User: The target is 3-hydroxyacyl-[acyl-carrier-protein] dehydratase FabZ from Planctomycetia: MKFSLIDQISEIHPGERISAIKCLSLAEEYLQDHFPRFPVMPGVLMLEAMTQTGAWLVRVTNNFSHSLTVLKEARNVKYGNFVEPGEMLIVKAELVKMDGNLASLKVSGELAGNVAVSSRIVLESYNSSGTDEPNITDQNAIRQLKQQYELLYRQHSAV

The starting nanobody, numbered sequentially along its chain, is: EVQLQASGGGFVQPGGSLRLSCAASGATDNVYAKGWFRQAPGKEREFVSAIGSGSGDRHYYADSVKGRFTISRDNSKNTVYLQMNSLRAEDTATYYCAWLGLGESLEDSLYWGQGTQVTVSS

Structure prediction before any mutation:
């Protein structure tokens, strides 16, 4: 994952829940290729936004212990609406269970308080080393993740 | 498994009106939009209109049909409608309804109905 779909983490409670923001821009490249002249966020990318949001919750909960956090399973994916350019998707994740390196989460995306997408997901955390001990490559990736997290979650005064 | 049946096409003079219907059978709960596309002979398929699957009346229209076409739905009948007014010769095409959602492989998929022909000619 080389780029973030989410623009901001608005709230995070380690071990419990996270809320994040995805603002859809017409400039996003995938809108040009997906459905020409119907520029809506693809459903698969709505799922990816929920996955990335859940992954931040897992990383913070585990104190960035692993360099990789990937979608292992998505169940009961339900779509309710589409997302247009200029709209803001509020992405939420709640940690249900941790079982070793597997995290089970409830995830949703909302438009103006109405659910546009929801799912139950399982995320798996691991290192490229193949163990729970990060190697040099893992340590560099974790450093970059921490830098990215600081960019996404800046504890400023509200406007 | 999902079957979409488009109907209501026909021959009409310029300025006339038609109402297209698209009824779905089978499981269609995992879609984020339902809509209409059209294809004229020798041209690529183009988007016409879409309506969101959830509550409310969220809808979208191609610029070429705004103000003339109205999309609507009846969830109790699992049916989507396209009211086409002020028809023009360039609206002549085969109209396809489509459900847009996720497939089993967690990739977006399009479910297509059979088309219905609309011919606008004097």
């Amino acid at each position: 994952m080389k780029f973030s779909l989410i623009d901001q983490i608005s709230e995070i409670h380690p071990g419990e829940r996270i809320s994040a923001i995805k603002c859809l821009s017409l400039a996003e490249e995938y809108l040009q290729d997906h459905f020409p002249r119907f520029p809506v966020m693809p459903g698969v990318l709505m799922l990816e936004a929920m996955t990335q949001t859940g992954a931040w919750l897992v990383r913070v909960t585990n104190n960035f212990s692993h360099s990789l956090t990937v979608l292992k399973e998505a169940r009961n994916v339900k779509y309710g609406n589409f997302v247009e350019p200029g709209e803001m998707l509020i992405v939420k994740a709640e940690l249900v269970k941790m079982d070793g390196n597997l995290a089970s989460l409830k995830v949703s995306g909302e438009l103006a308080g109405n659910v546009a997408v929801s799912s139950r997901i399982v995320l798996e955390s691991y290192n490229s080393s193949g163990t729970d001990e990060p190697n040099i490559t893992d340590q560099n990736a974790i450093r970059q993740l921490k830098q990215q997290y600081e960019l996404l979650y800046r504890q400023h005064s509200a406007v | 498994e999902v079957q979409l049946q488009a109907s209501g096409g026909g021959f009409v003079q310029p300025g006339g009106s038609l109402r297209l219907s698209c009824a779905a059978s089978g499981a269609t709960d995992n879609v984020y939009a339902k809509g209409w596309f059209r294809q004229a002979p020798g041209k690529e398929r183009e988007f016409v209109s879409a309506i969101g699957s959830g509550s409310g009346d969220r809808h979208y229209y191609a610029d070429s049909v705004k103000g003339r076409f109205t999309i609507s739905r009846d969830n109790s009948k699992n049916t989507v409608y396209l009211q086409m007014n002020s028809l023009r010769a360039e609206d002549t095409a085969t109209y396809y309804c489509a459900w847009l959602g996720l497939g089993e492989s967690l990739e977006d998929s399009l479910y297509w109905g059979q088309g219905t022909q609309v011919t606008v000619s004097s």

Reply: All structures and binding effects here are computed predictions, not measurements.

User: Does L to S at position 100 help or harm binding?

Reply: It is predicted to harm it greatly. The binder's L100, in CDR3, rests against target F35 and F38, and with serine no reliable pose emerges. A small polar side chain probably cannot cover these aromatic rings.

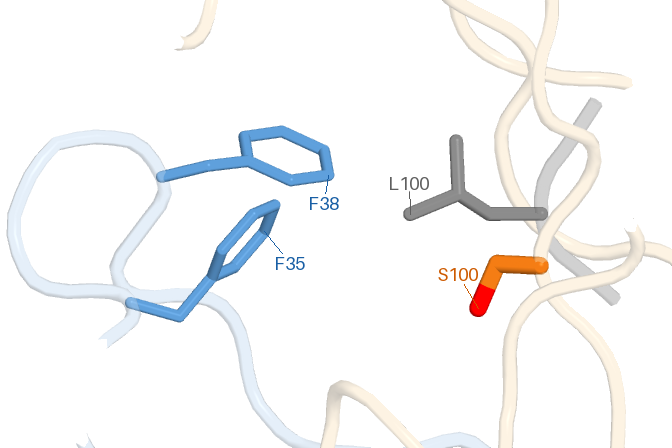
L to S at position 100 beside F35 and F38, with the old side chain gray, the new orange and target residues blue. Throughout, dashed lines are the polar contacts of just the one model drawn; the text follows the consensus of the predictions, so the two can differ.

User: Do L to Y at position 102 and D to W at position 108 together lose or gain affinity?

Reply: They lose predicted affinity. In CDR3, L102 touches target V44 and Y79, while D108 hydrogen-bonds to target H34 and the G43 backbone. The bulkier pair cannot be placed confidently, and neither change can be blamed alone.

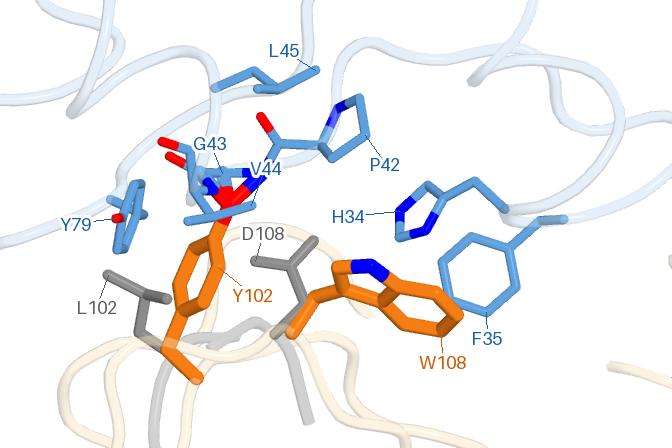
L to Y at position 102 and D to W at position 108, near H34, G43, V44 and Y79.

User: With S to L at position 53 and L to V at position 102, does the binder retain less affinity?

Reply: Yes, less is predicted. S53 in CDR2 only grazes target G80 and N81. Leucine might crowd that spot, or valine might fall short of target V44 and Y79, but there is no dependable pose to decide.

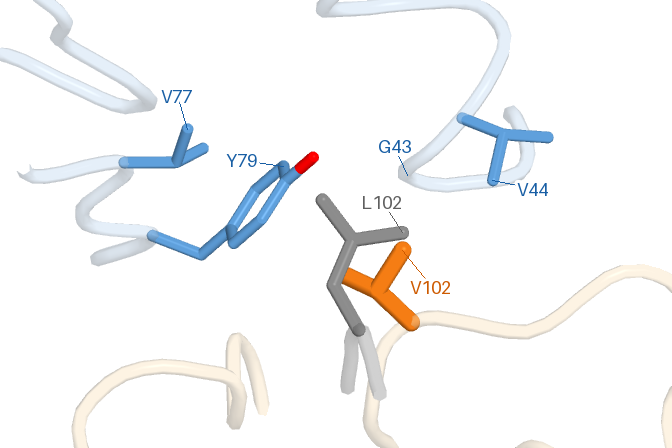
L to V at position 102, near V44 and Y79.

User: Is the design with L to I at position 110 predicted to bind better?

Reply: Yes, predicted better, and it becomes the working design. Both side chains lie against target F35 from CDR3, and binder A33 gains contact with target F82. The differently branched shape may seat the binder more snugly.

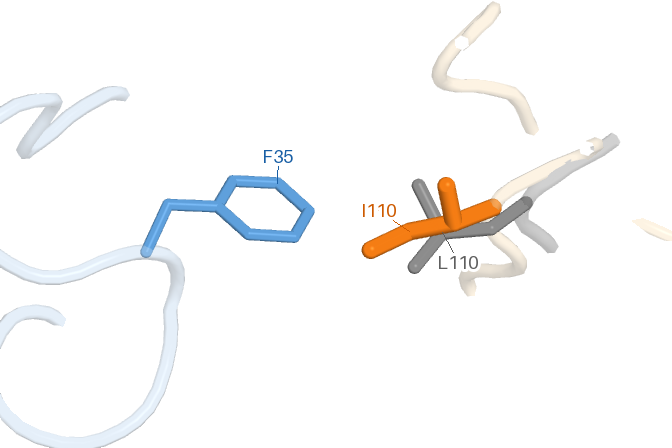
L to I at position 110, beside F35.

User: Should I expect L to R at position 106 to leave binding intact?

Reply: Yes, predicted binding is about the same. Leucine in CDR3 leans on target L47, whereas arginine only brushes V44, L47, L71 and A74, suggesting that this contact matters little. The working design keeps leucine.

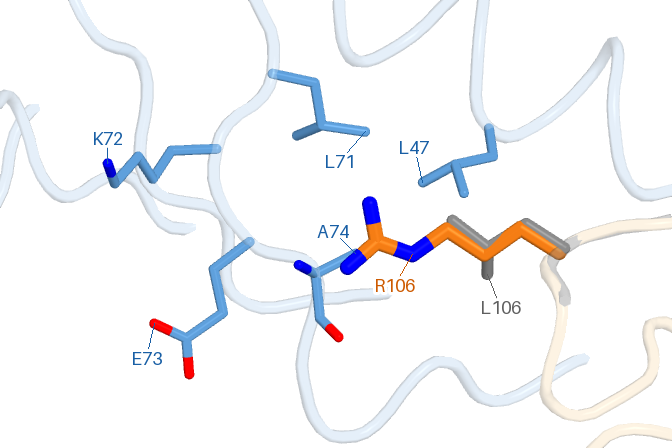
L to R at position 106, near L47, L71 and A74.

User: Do R to H at position 58 and I to V at position 110 help or harm?

Reply: They help in the prediction, and both are carried forward. In CDR2, histidine trades arginine's salt bridges with target E84 and E87 for hydrogen bonds to N81 and E87, while valine still touches target F35. The contacts don't show which change brings the gain.

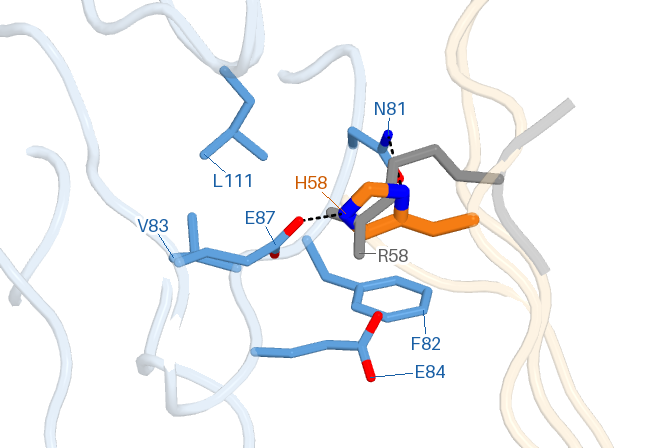
R to H at position 58, near N81, F82, E84 and E87.

User: Does Y to N at position 32 lose or gain affinity against the working design?

Reply: It loses predicted affinity. Y32 in CDR1 nestles against target G43, M46 and Y79. Asparagine keeps only Y79 of these, and the binder shifts. New hydrogen bonds, including asparagine's to the target N81 backbone, apparently cannot make up for the ring.

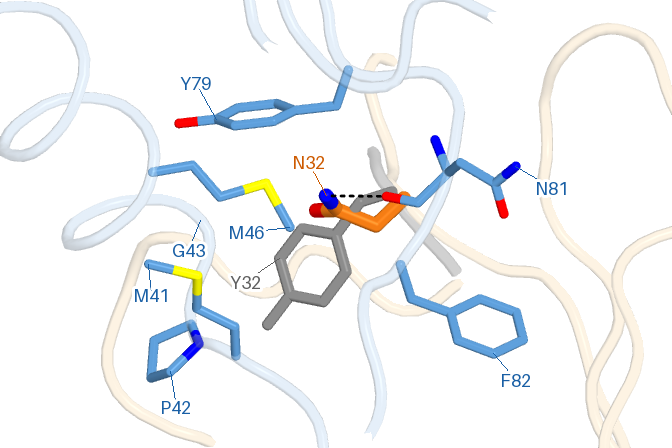
Y to N at position 32, near G43, M46, Y79 and N81.

User: Does the design with Y to L at position 32 and H to I at position 58 retain less affinity?

Reply: Yes, far less is predicted, and its pose is uncertain. Leucine lacks the ring that meets target G43, M46 and Y79, and isoleucine cannot form histidine's hydrogen bonds to target N81 and E87. Either loss could matter.

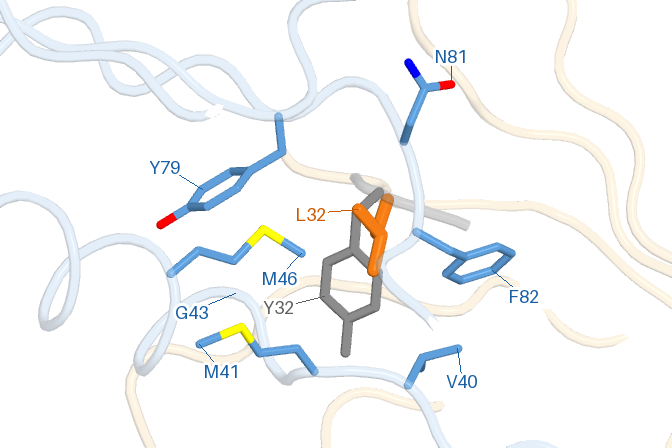
Y to L at position 32, near G43, M46 and Y79.

User: Is the design with D to P at position 57 and H to K at position 58 predicted to bind better?

Reply: Yes, predicted better, so both join the working design. Lysine forms salt bridges with target E84 and E87 and hydrogen-bonds to the F82 backbone. Proline, like aspartate, hardly reaches target N81 but may stiffen CDR2, where S53 gains a backbone hydrogen bond with target G80. The credit cannot be divided.

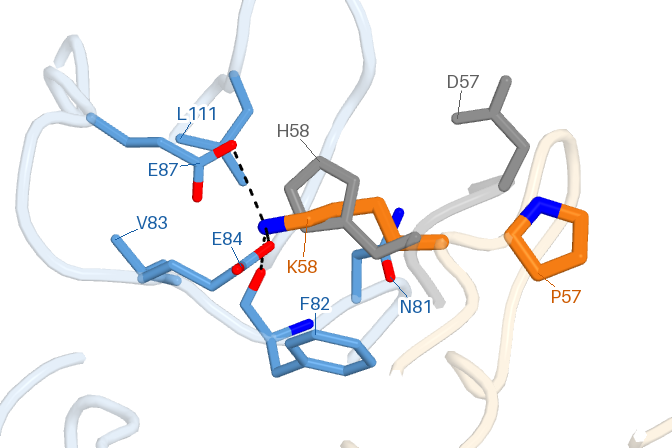
D to P at position 57 and H to K at position 58, near N81, F82, E84 and E87.

User: Should I expect G to Q at position 54 and K to H at position 58 to alter binding?

Reply: Yes, for the worse in the prediction. Glutamine keeps glycine's backbone hydrogen bond with target G80 and adds some packing there. Histidine hydrogen-bonds to target E87 but gives up the salt bridges and the bond to the F82 backbone. That may be the cost, though glutamine could contribute.

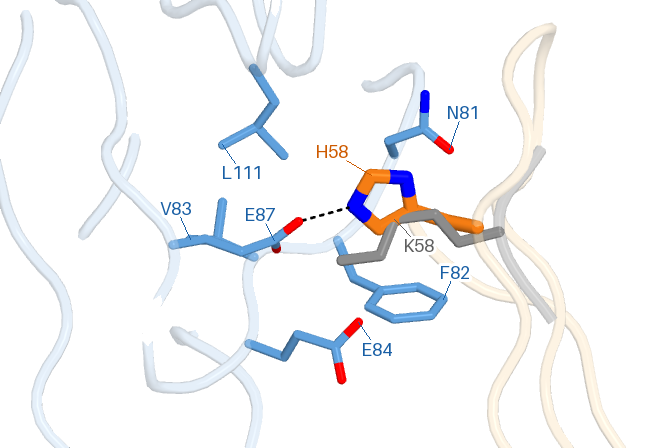
K to H at position 58, near F82, E84 and E87.

User: Do Y to F at position 32 and K to R at position 58 help or harm?

Reply: They are predicted to harm binding greatly. Arginine reproduces lysine's contacts. Phenylalanine keeps most of the ring's packing but lacks the hydroxyl that now hydrogen-bonds to target H34. That makes the hydroxyl a suspect, although the pairing leaves it unproven.

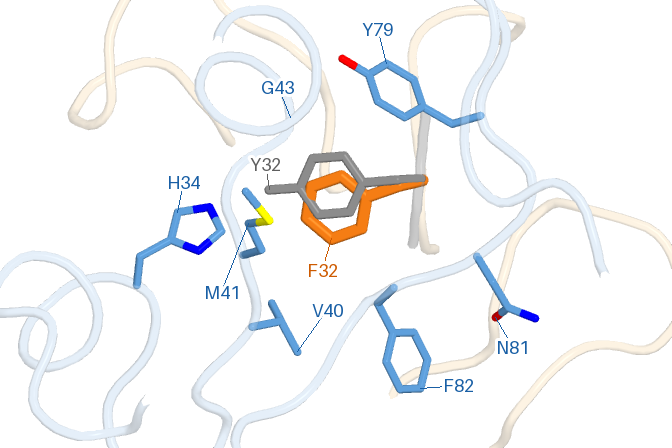
Y to F at position 32, near H34, G43, Y79 and F82.

User: Does L to T at position 100 lose or gain affinity?

Reply: It loses a great deal of predicted affinity. Threonine still meets target F35 but no longer F38, and binder D29 loses its backbone hydrogen bond with target Y79. Together with the serine result, this suggests a need for leucine's hydrophobic reach.

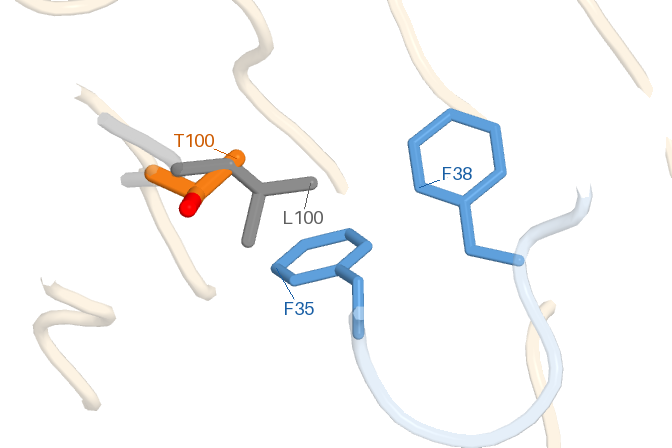
L to T at position 100, beside F35 and F38.

User: Does the design with G to N at position 56 retain less affinity?

Reply: No, it is predicted to hold more, and becomes the working design. This CDR2 position keeps its backbone hydrogen bond to target N81, and the new side chain settles against target N114. That added contact plausibly explains the gain.

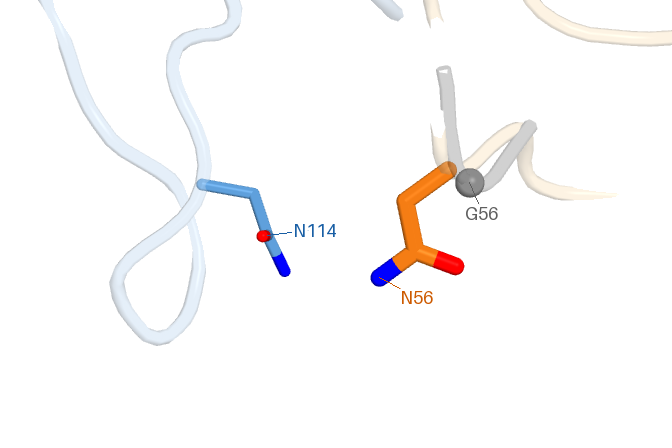
G to N at position 56, beside N114.

User: Is the design with D to H at position 108 predicted to bind better?

Reply: No, predicted worse. In the working design, aspartate touches target P42 and V44 and hydrogen-bonds to the backbone of G43 and V44. Histidine bonds to target H34 instead. A compact carboxylate probably suits those backbone NH groups, at the start of a helix, better than a ring does.

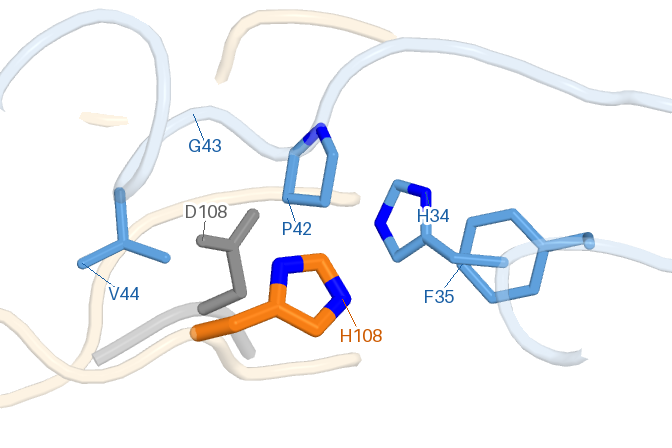
D to H at position 108, near H34, P42, G43 and V44.

User: Should I expect L to F at position 102 and L to N at position 106 to alter binding?

Reply: Yes, it is predicted to become much worse. Phenylalanine keeps target V44 and Y79 and reaches L47, while asparagine leaves L47 and just skims V44. Since arginine is tolerated at 106, a poor fit at 102 seems likelier, but neither change is isolated.

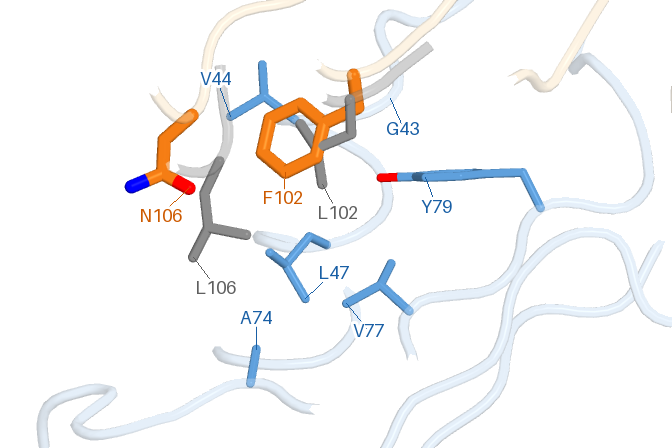
L to F at position 102 and L to N at position 106, near V44, L47 and Y79.

User: Do Y to S at position 32 and G to Y at position 54 help or harm?

Reply: The prediction is severe harm. Serine loses the hydrogen bond to target H34 and scarcely reaches M46, Y79 or F82, and binder D108 loses its bond to target G43. Y54 keeps the backbone bond with target G80 and adds packing. The vacated space at 32 is a likely cause, though Y54 may share the blame.

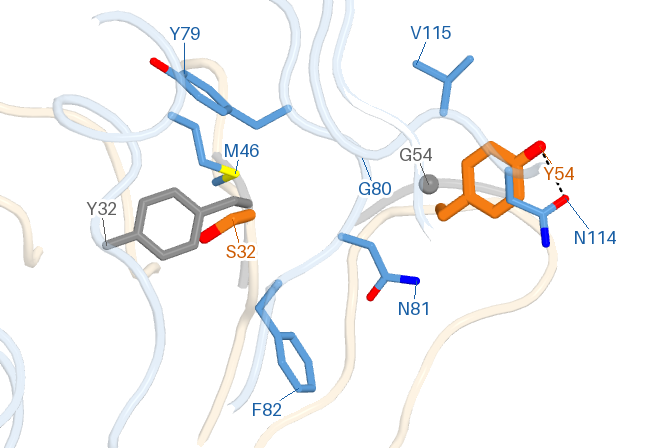
Y to S at position 32 and G to Y at position 54, near M46, Y79, G80 and F82.

User: Does Y to H at position 32 lose or gain affinity?

Reply: It loses predicted affinity heavily. Histidine still lies against target M46, Y79 and F82, but loses the G43 contact and the hydrogen bond to H34. A shorter ring seems unable to span this site as tyrosine does.

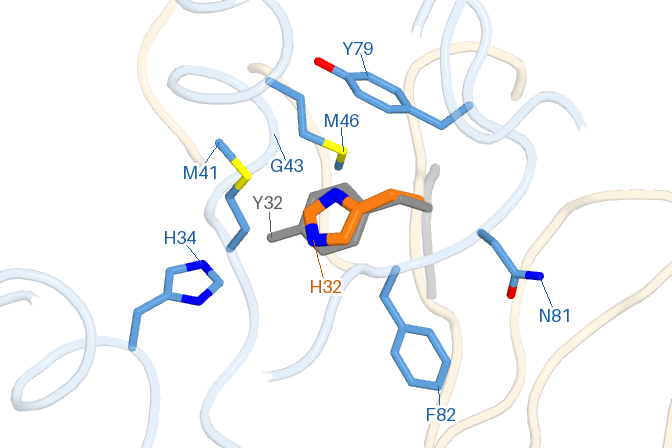
Y to H at position 32, near H34, G43, M46, Y79 and F82.

User: Which design is best overall, and what does this target want?

Reply: The best carries G to N at position 56, D to P at position 57, R to K at position 58 and L to V at position 110. It is predicted to bind far better than the start, with a confidently modelled interface.

Its sequence is: EVQLQASGGGFVQPGGSLRLSCAASGATDNVYAKGWFRQAPGKEREFVSAIGSGSNPKHYYADSVKGRFTISRDNSKNTVYLQMNSLRAEDTATYYCAWLGLGESLEDSVYWGQGTQVTVSS

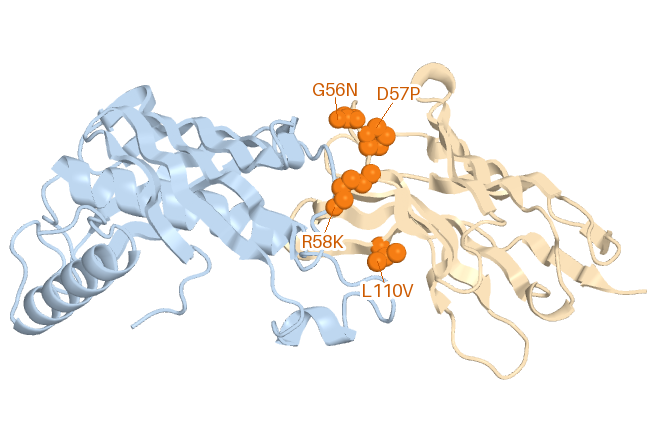
The final complex, with the target pale blue, the binder pale orange and the side chains that differ from the start as orange spheres.

The predictions favor hydrophobic cover for target F35 and F38, supplied by binder L100 and V110 and framework residues F37, F47 and Y60. They favor tyrosine at 32, whose ring meets target G43, M46, Y79 and F82 and whose hydroxyl can reach H34. CDR3 does best with leucine at 102 against target V44 and Y79, and aspartate at 108 accepting backbone hydrogen bonds. In CDR2, they favor backbone bonds to target G80 and N81, asparagine at 56 beside N114, and lysine at 58 facing E84 and E87, alongside proline at 57.

They disfavor replacing Y32, small polar residues at 100 and bulky rings at 108. Designs that alter L102 or enlarge G54 also fare worse, though those changes only appear in pairs.